Target, a cupin type-2 domain-containing protein from Desulfovibrio subterraneus: MLNNPFLNSHIALADADICCSEVSWNPHPAFTGVALRHMVTSGHTQGRFSIHLVRVDPGCVLETHNHPDNWEFHSVVSGSARCELDGRITEYAAGVCGVMPQGVAHKVVAGDDGVFILATFVPALL

Starting design, a 65-residue helical minibinder: MSEAEEILQDKNLLQNLKLLFSDFPEDSPYVKAFYAEFSKKDRKIFKKWEKEYRRQKKERRKQQQ

Co-folded model of the target and the binder:
């Protein structure tokens, strides 16, 4: 079982807390074995950024895609994966980060234990 | 209530739909595969919603410049 401190913690806002355990897992609409918790959304930041906890199940793939309107920053929380960013390969493990420029193709192949990634989007994705 | 109307009223399913249309253009195979699962009636409801969602995203982007 992957250790992930973002599953049961909280997010402090100026006037409230978001309880992370109460944020639903949403299956990715396109990629099997990929799900997201939408932790910080447009409503919290006036559209300036959003933050999502991404789970990719063991051996599953966040297939090649891009974000036409957003830059994305990956912070690997736990587990392992191989990230292909426009042909370059980075081995993901806890503490590794990736910068996904707007419109640039990337793919994440989860290792045998899966991976959790905290993804930040600028501007907000949702 | 139709299946499309039920999905559009469900907080989690609506967020999932927003993700689909945020990351993929209208002609994406992923968008086409989503629509292939629904009746003609439901597709019409979703298409109306999709058009408005994409219009609102474009307006927000202009205002951020």

The site on the target consisted mostly of loops, N26 to F31, Q46 to R48, E63 to N70 and P123 to L126, with L36, H38 and F121 contributed by strands. All structures and changes in binding described here were computed, and none was measured. The starting design could not be placed reliably on the target. Each round mutated the parent, meaning the best binder so far, and was compared with it.

Round 1 changed Q to N at position 9, D to V at position 23 and K to R at position 57. Predicted binding was essentially unchanged. These mutations, in the first, second and fourth helices, left the binding mode undefined, and the parent stayed.

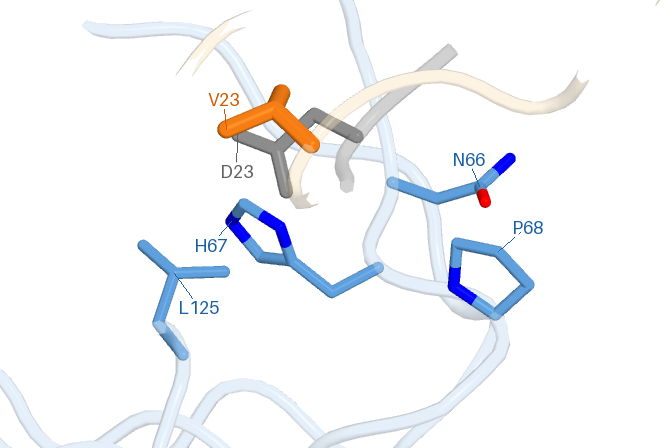
D to V at position 23, with the old side chain gray, the new one orange, and target N66, H67, P68 and L125 blue. Each close-up shows one of several predicted models, with close polar atoms joined by dashes; the description keeps to bonds found in a majority of the models.

In round 2, N to Q at position 12 and Q to T at position 64 were predicted to be tolerated, without gain. Both exchanged one neutral polar side chain for another, the binder still had no settled position, and neither was kept.

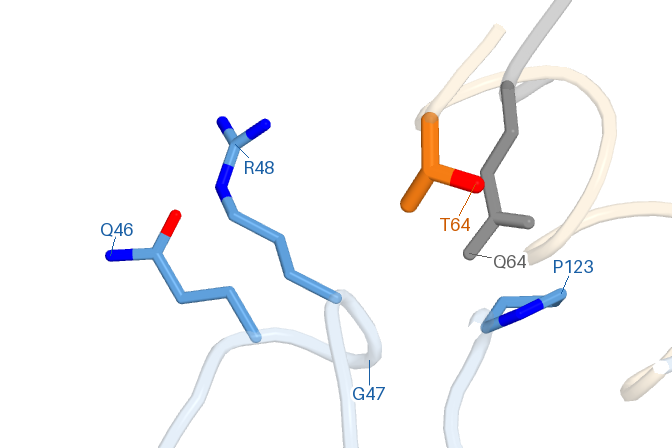
Q to T at position 64, with target Q46, G47, R48 and P123.

Round 3 paired N to L at position 16 with F to M at position 24, and ranked lower. The mutations lay in the second helix and the loop after it. With no trustworthy complex, contacts could not explain the drop, and both were discarded.

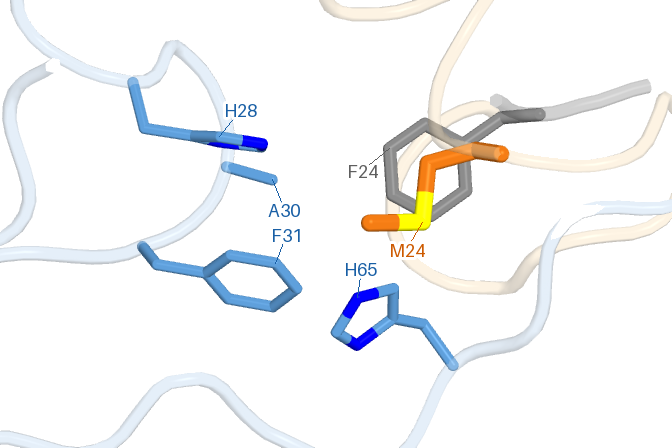
F to M at position 24, with target H28, A30, F31 and H65.

Round 4 combined K to R at position 18, F to Y at position 24 and R to Y at position 61. Computed binding went down, and the parent stayed. Placement remained uncertain. Two unfavorable variants had now replaced binder F24, which suggested that it mattered, although neither isolated it.

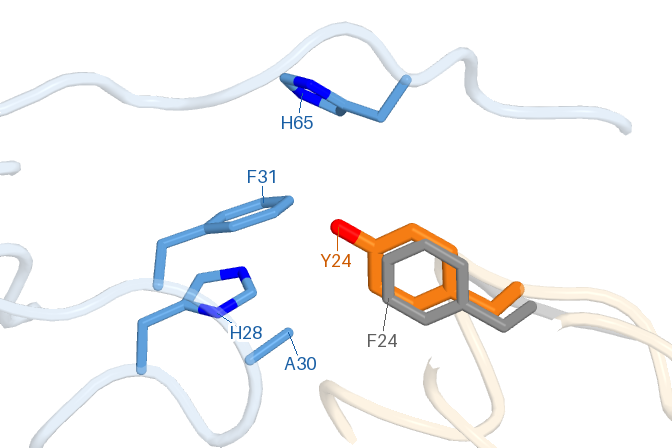
F to Y at position 24, with target H28, A30, F31 and H65.

Round 5 made one mutation, Q to L at position 15, and predicted binding was improved. The binder now adopted a well-defined position, with L15 on its second helix resting against target H38 and L126. Replacing a polar amide with a hydrocarbon probably gave the helix a better surface to bury against that ring and leucine. This became the parent.

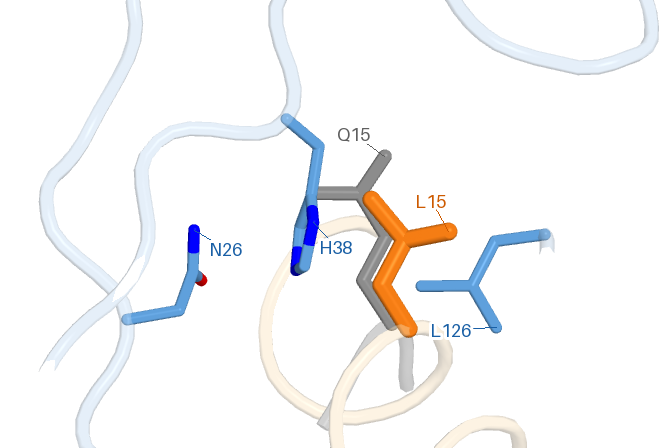
Q to L at position 15, with target N26, H38 and L126.

In round 6, L to V at position 19 and Q to L at position 64 left predicted binding about the same. Binder L19 had touched target P29, L36, L125 and L126, whereas the shorter valine reached only P29. Binder Q64 had grazed target P123, and its replacement lay against G47. Elsewhere, hydrogen bonds to the backbone of target L125 appeared and one to target S24 vanished. Gains and losses may have cancelled, and the variant was set aside.

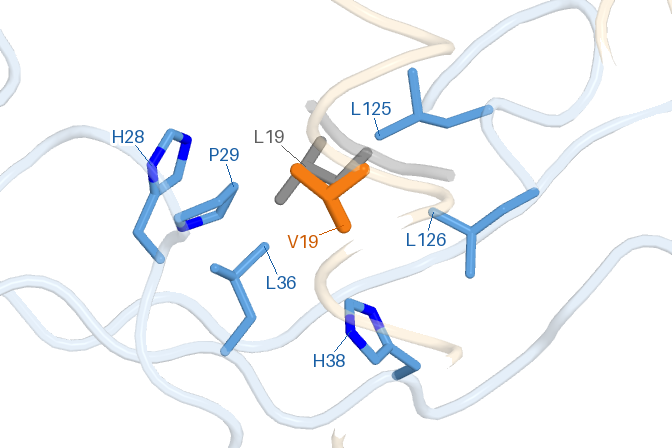
L to V at position 19, with target P29, L36, H38, L125 and L126.

Round 7 brought N to K at position 12, N to K at position 16 and D to L at position 23, a set computed to be favorable. The old side chains had hydrogen-bonded to target S24, the P27 backbone and H67, respectively. Afterwards binder K12 had no lasting partner and K16 leaned on target P29. Binder L23 settled among target H28, P29, H67, F121 and L125, while its backbone hydrogen-bonded to H67. Next door, binder S22 gained a hydrogen bond to the backbone of target L125.

That largely nonpolar pocket plausibly suited leucine better than a carboxylate, which is costly to strip of water. Still, the mutations were not separated, and the smaller valine had brought no gain in round 1, before the binder had a defined position. All three were carried forward.

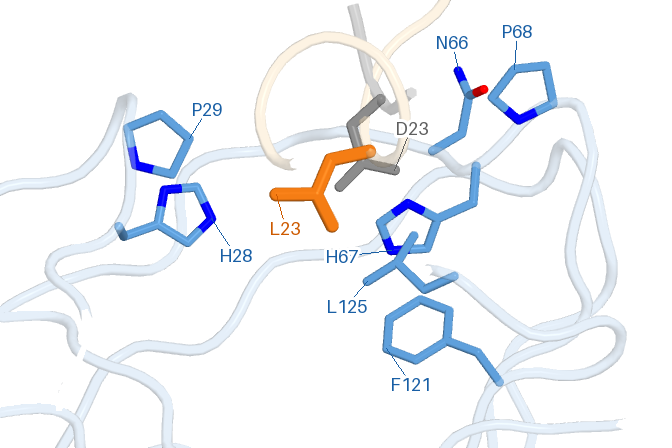
D to L at position 23, with target H28, P29, H67, F121 and L125.

Round 8 changed L to F at position 19 and Y to W at position 30. Computed binding went down sharply. Binder F19 met target N26, H28, P29, L36 and H38 but gave up L125 and L126. On the third helix, binder Y30 had covered target A30 and F31 and hydrogen-bonded to the T64 backbone, while tryptophan, lacking the hydroxyl, kept only A30. Binder L23 also lost target H67. Either larger ring might have disturbed the fit, and both were dropped.

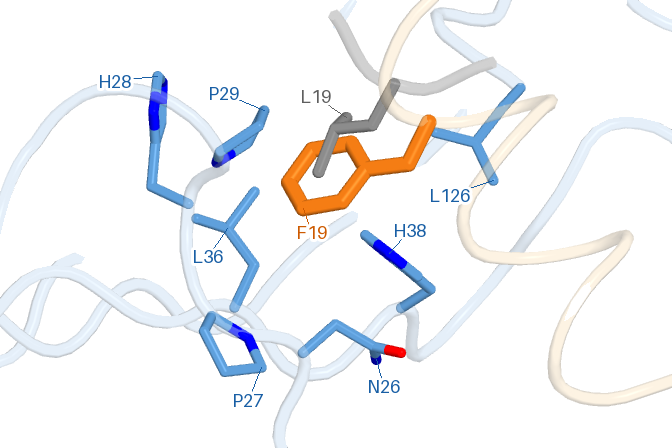
L to F at position 19, with target N26, H28, P29, L36 and H38.

In round 9, K to R at position 57 with Q to L at position 64 was predicted to be advantageous. Binder R57 retained the lysine's hydrogen bond to the backbone of target L125 and added a salt bridge to target D69. Position 64 traded a hydrogen bond to the backbone of target Q46 for packing against G47, R48 and P123. The fourth helix thus seemed better anchored, though each mutation had earlier appeared in a neutral combination and neither could take sole credit. The pair entered the parent.

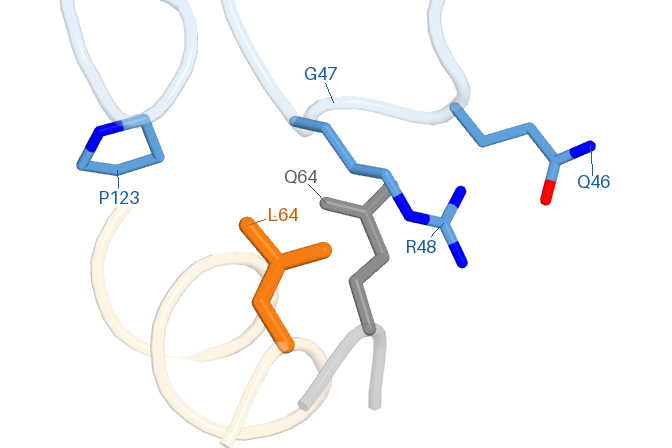
Q to L at position 64, with target Q46, G47, R48 and P123.

Round 10 introduced K to M at position 16, L to E at position 23 and P to G at position 25, and ranked far lower. In the parent, these residues had engaged target P29, the pocket around F121, and P68, respectively. The variant could no longer be placed reliably and was discarded. A charge in the pocket was a likely cause, though glycine could also have loosened the binder's loop.

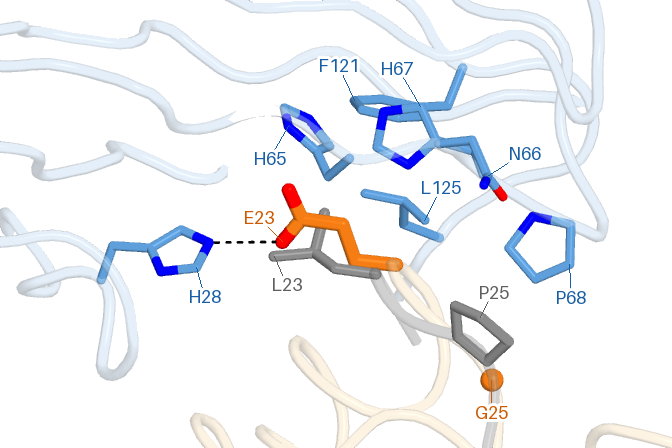
L to E at position 23 and P to G at position 25, with target H28, H67, P68, F121 and L125.

Round 11 combined K to Q at position 18, L to F at position 19 and L to E at position 23. Predicted binding was greatly reduced. Position 18 only brushed target L126 either way, and binder F19 added target H28 and L36 to the leucine's contacts. Binder E23 hydrogen-bonded to target H28 and touched H67, but lost P29, F121 and L125. This again suggested that an acid suited the pocket poorly, without clearing the phenylalanine. The parent stayed.

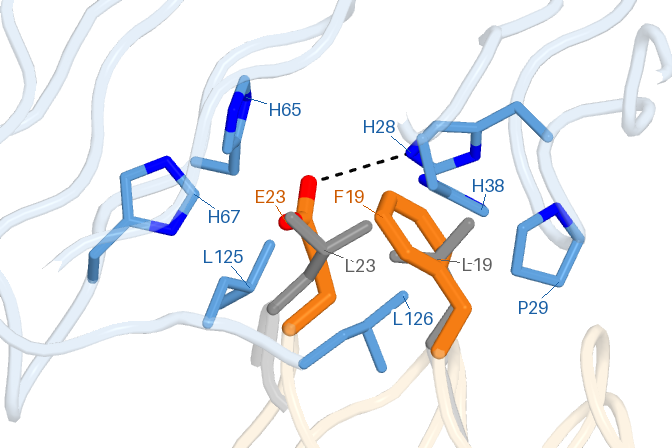
L to F at position 19 and L to E at position 23, with target H28, P29, H38, H67 and L125.

In round 12, K to V at position 16, K to I at position 18 and Y to I at position 30 were predicted to be severely damaging. No dependable binding mode remained, and none was kept. Isoleucine could supply neither the tyrosine's ring against target A30 and F31 nor its hydroxyl. All three new residues were also beta-branched, which may have destabilized their helices.

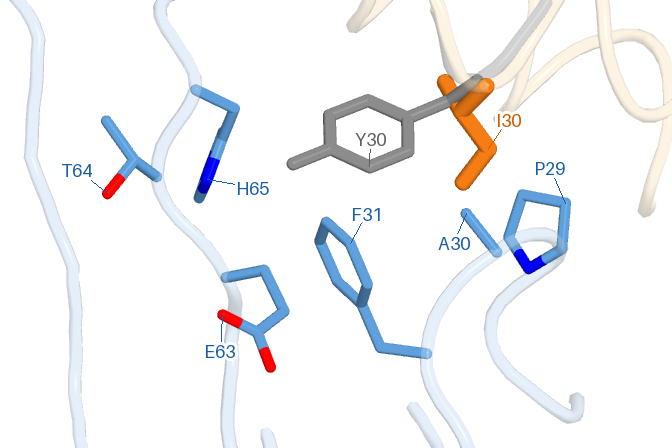
Y to I at position 30, with the variant laid onto the parent's pose beside target A30, F31, T64 and H65.

Round 13 tested L to V at position 19 alone, and it was predicted to be tolerated. Valine kept target P29 and L126 while losing H38 and L125, so the leucine's extra reach appeared dispensable. A salt bridge from binder R61 to target D69 also disappeared. With no gain, leucine remained.

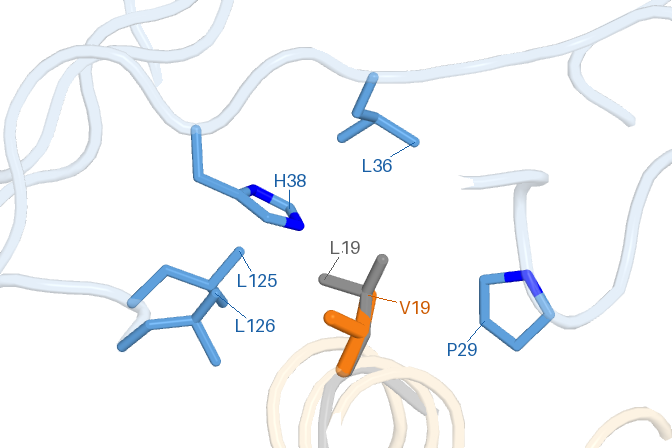
L to V at position 19, with target P29, L36, H38, L125 and L126.

Round 14 changed S to Y at position 22, which was computed to be strongly unfavorable. The serine had sat against target L125 and hydrogen-bonded to its backbone, whereas the tyrosine variant had no convincing placement. Such a close approach to the main chain probably left no room for a ring. Serine was retained.

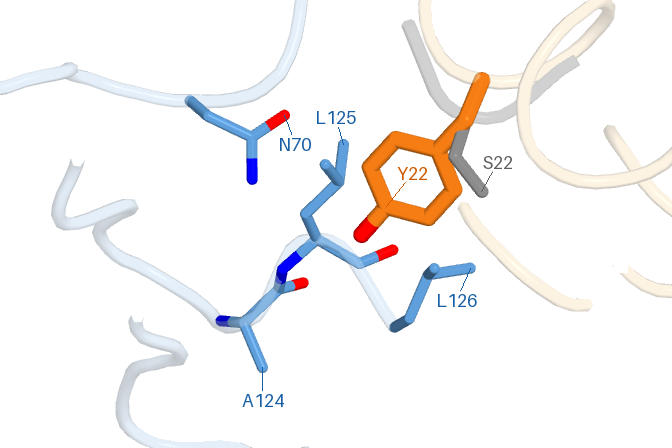
S to Y at position 22, with target N70, A124, L125 and L126.

Round 15 paired P to S at position 25 with R to I at position 61, and computed binding went up. Serine touched target P68, as proline had. Isoleucine kept the arginine's packing against target D69 and P123 without its salt bridge, and binder R57 lost its hydrogen bond to target L125. The contacts did not explain the gain, although a compact nonpolar residue may have suited target P123. Both mutations were kept.

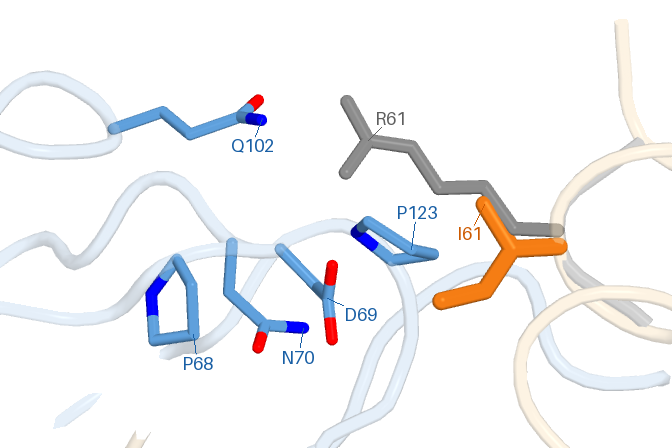
R to I at position 61, with target P68, D69, N70 and P123.

In round 16, L to V at position 19 with K to R at position 62 ranked about level with the parent. Valine again reached only target P29 and L126, and position 62 made no persistent contact with either side chain. Binder R57 regained its bond to target L125, while L23 lost target P29. Neither mutation was adopted.

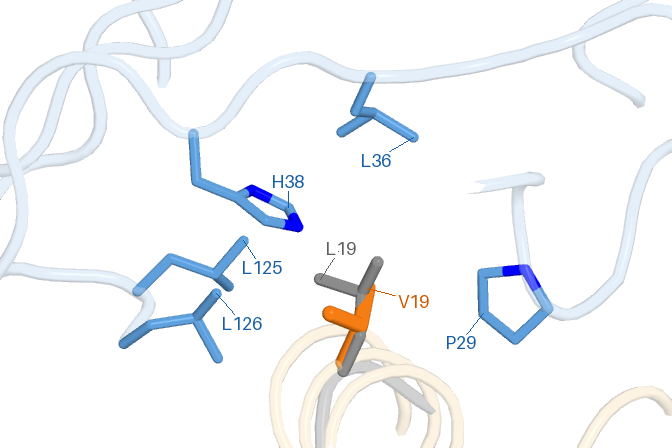
L to V at position 19, with target P29, L36, H38, L125 and L126.

Round 17 combined L to V at position 19 with R to Q at position 43. Predicted binding was essentially unchanged. Valine made the same reduced contacts, and neither residue at binder position 43 engaged the target steadily, so the parent stayed.

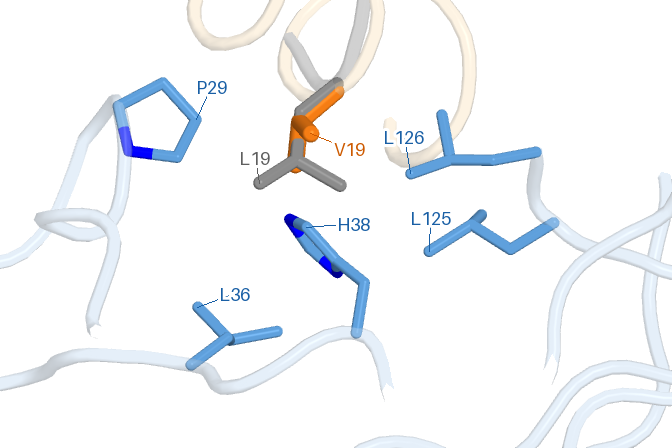
L to V at position 19, with target P29, L36, H38, L125 and L126.

The best design was therefore the one from round 15, carrying K12, L15, K16, L23, S25, R57, I61 and L64. It ranked far higher than the start and had a confidently modelled interface.

Its sequence: MSEAEEILQDKKLLLKLKLLFSLFSEDSPYVKAFYAEFSKKDRKIFKKWEKEYRRQRKERIKQLQ

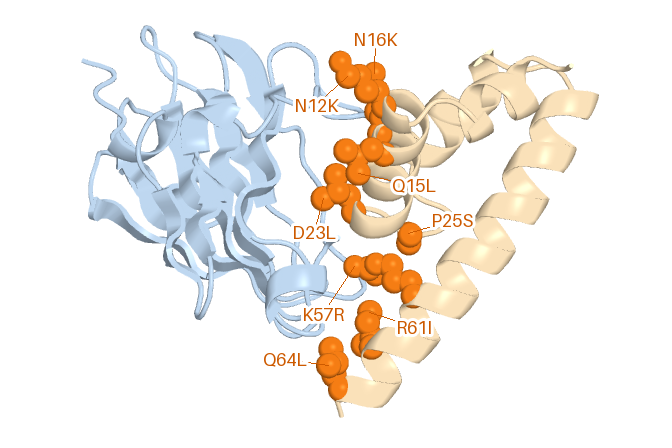
The final complex, with the target pale blue, the binder pale orange and side chains that differ from the start as orange spheres.

The predictions favored a largely nonpolar face on the binder's second helix. That meant leucine at position 23 among target H28, P29, F121 and L125, leucine or valine at 19, and a small serine at 22 against the backbone of target L125, with binder K16 and L20 covering target P29. Leucine at 15 gave the only isolated gain, although it was not among the final interface's main contacts. Beyond that helix, the favored designs kept binder F24 against target H28, A30, F31 and H65, and binder Y30 bonded to the backbone of target T64. On the fourth helix, they placed arginine at 57 beside target D69 and aliphatic residues at 61 and 64 around target P123.

The clearest thing to avoid, by these predictions, was a bulky ring at binder position 22. An acid at 23, phenylalanine at 19 and replacement of binder F24 or Y30 were also disfavored, though each was seen only alongside other mutations.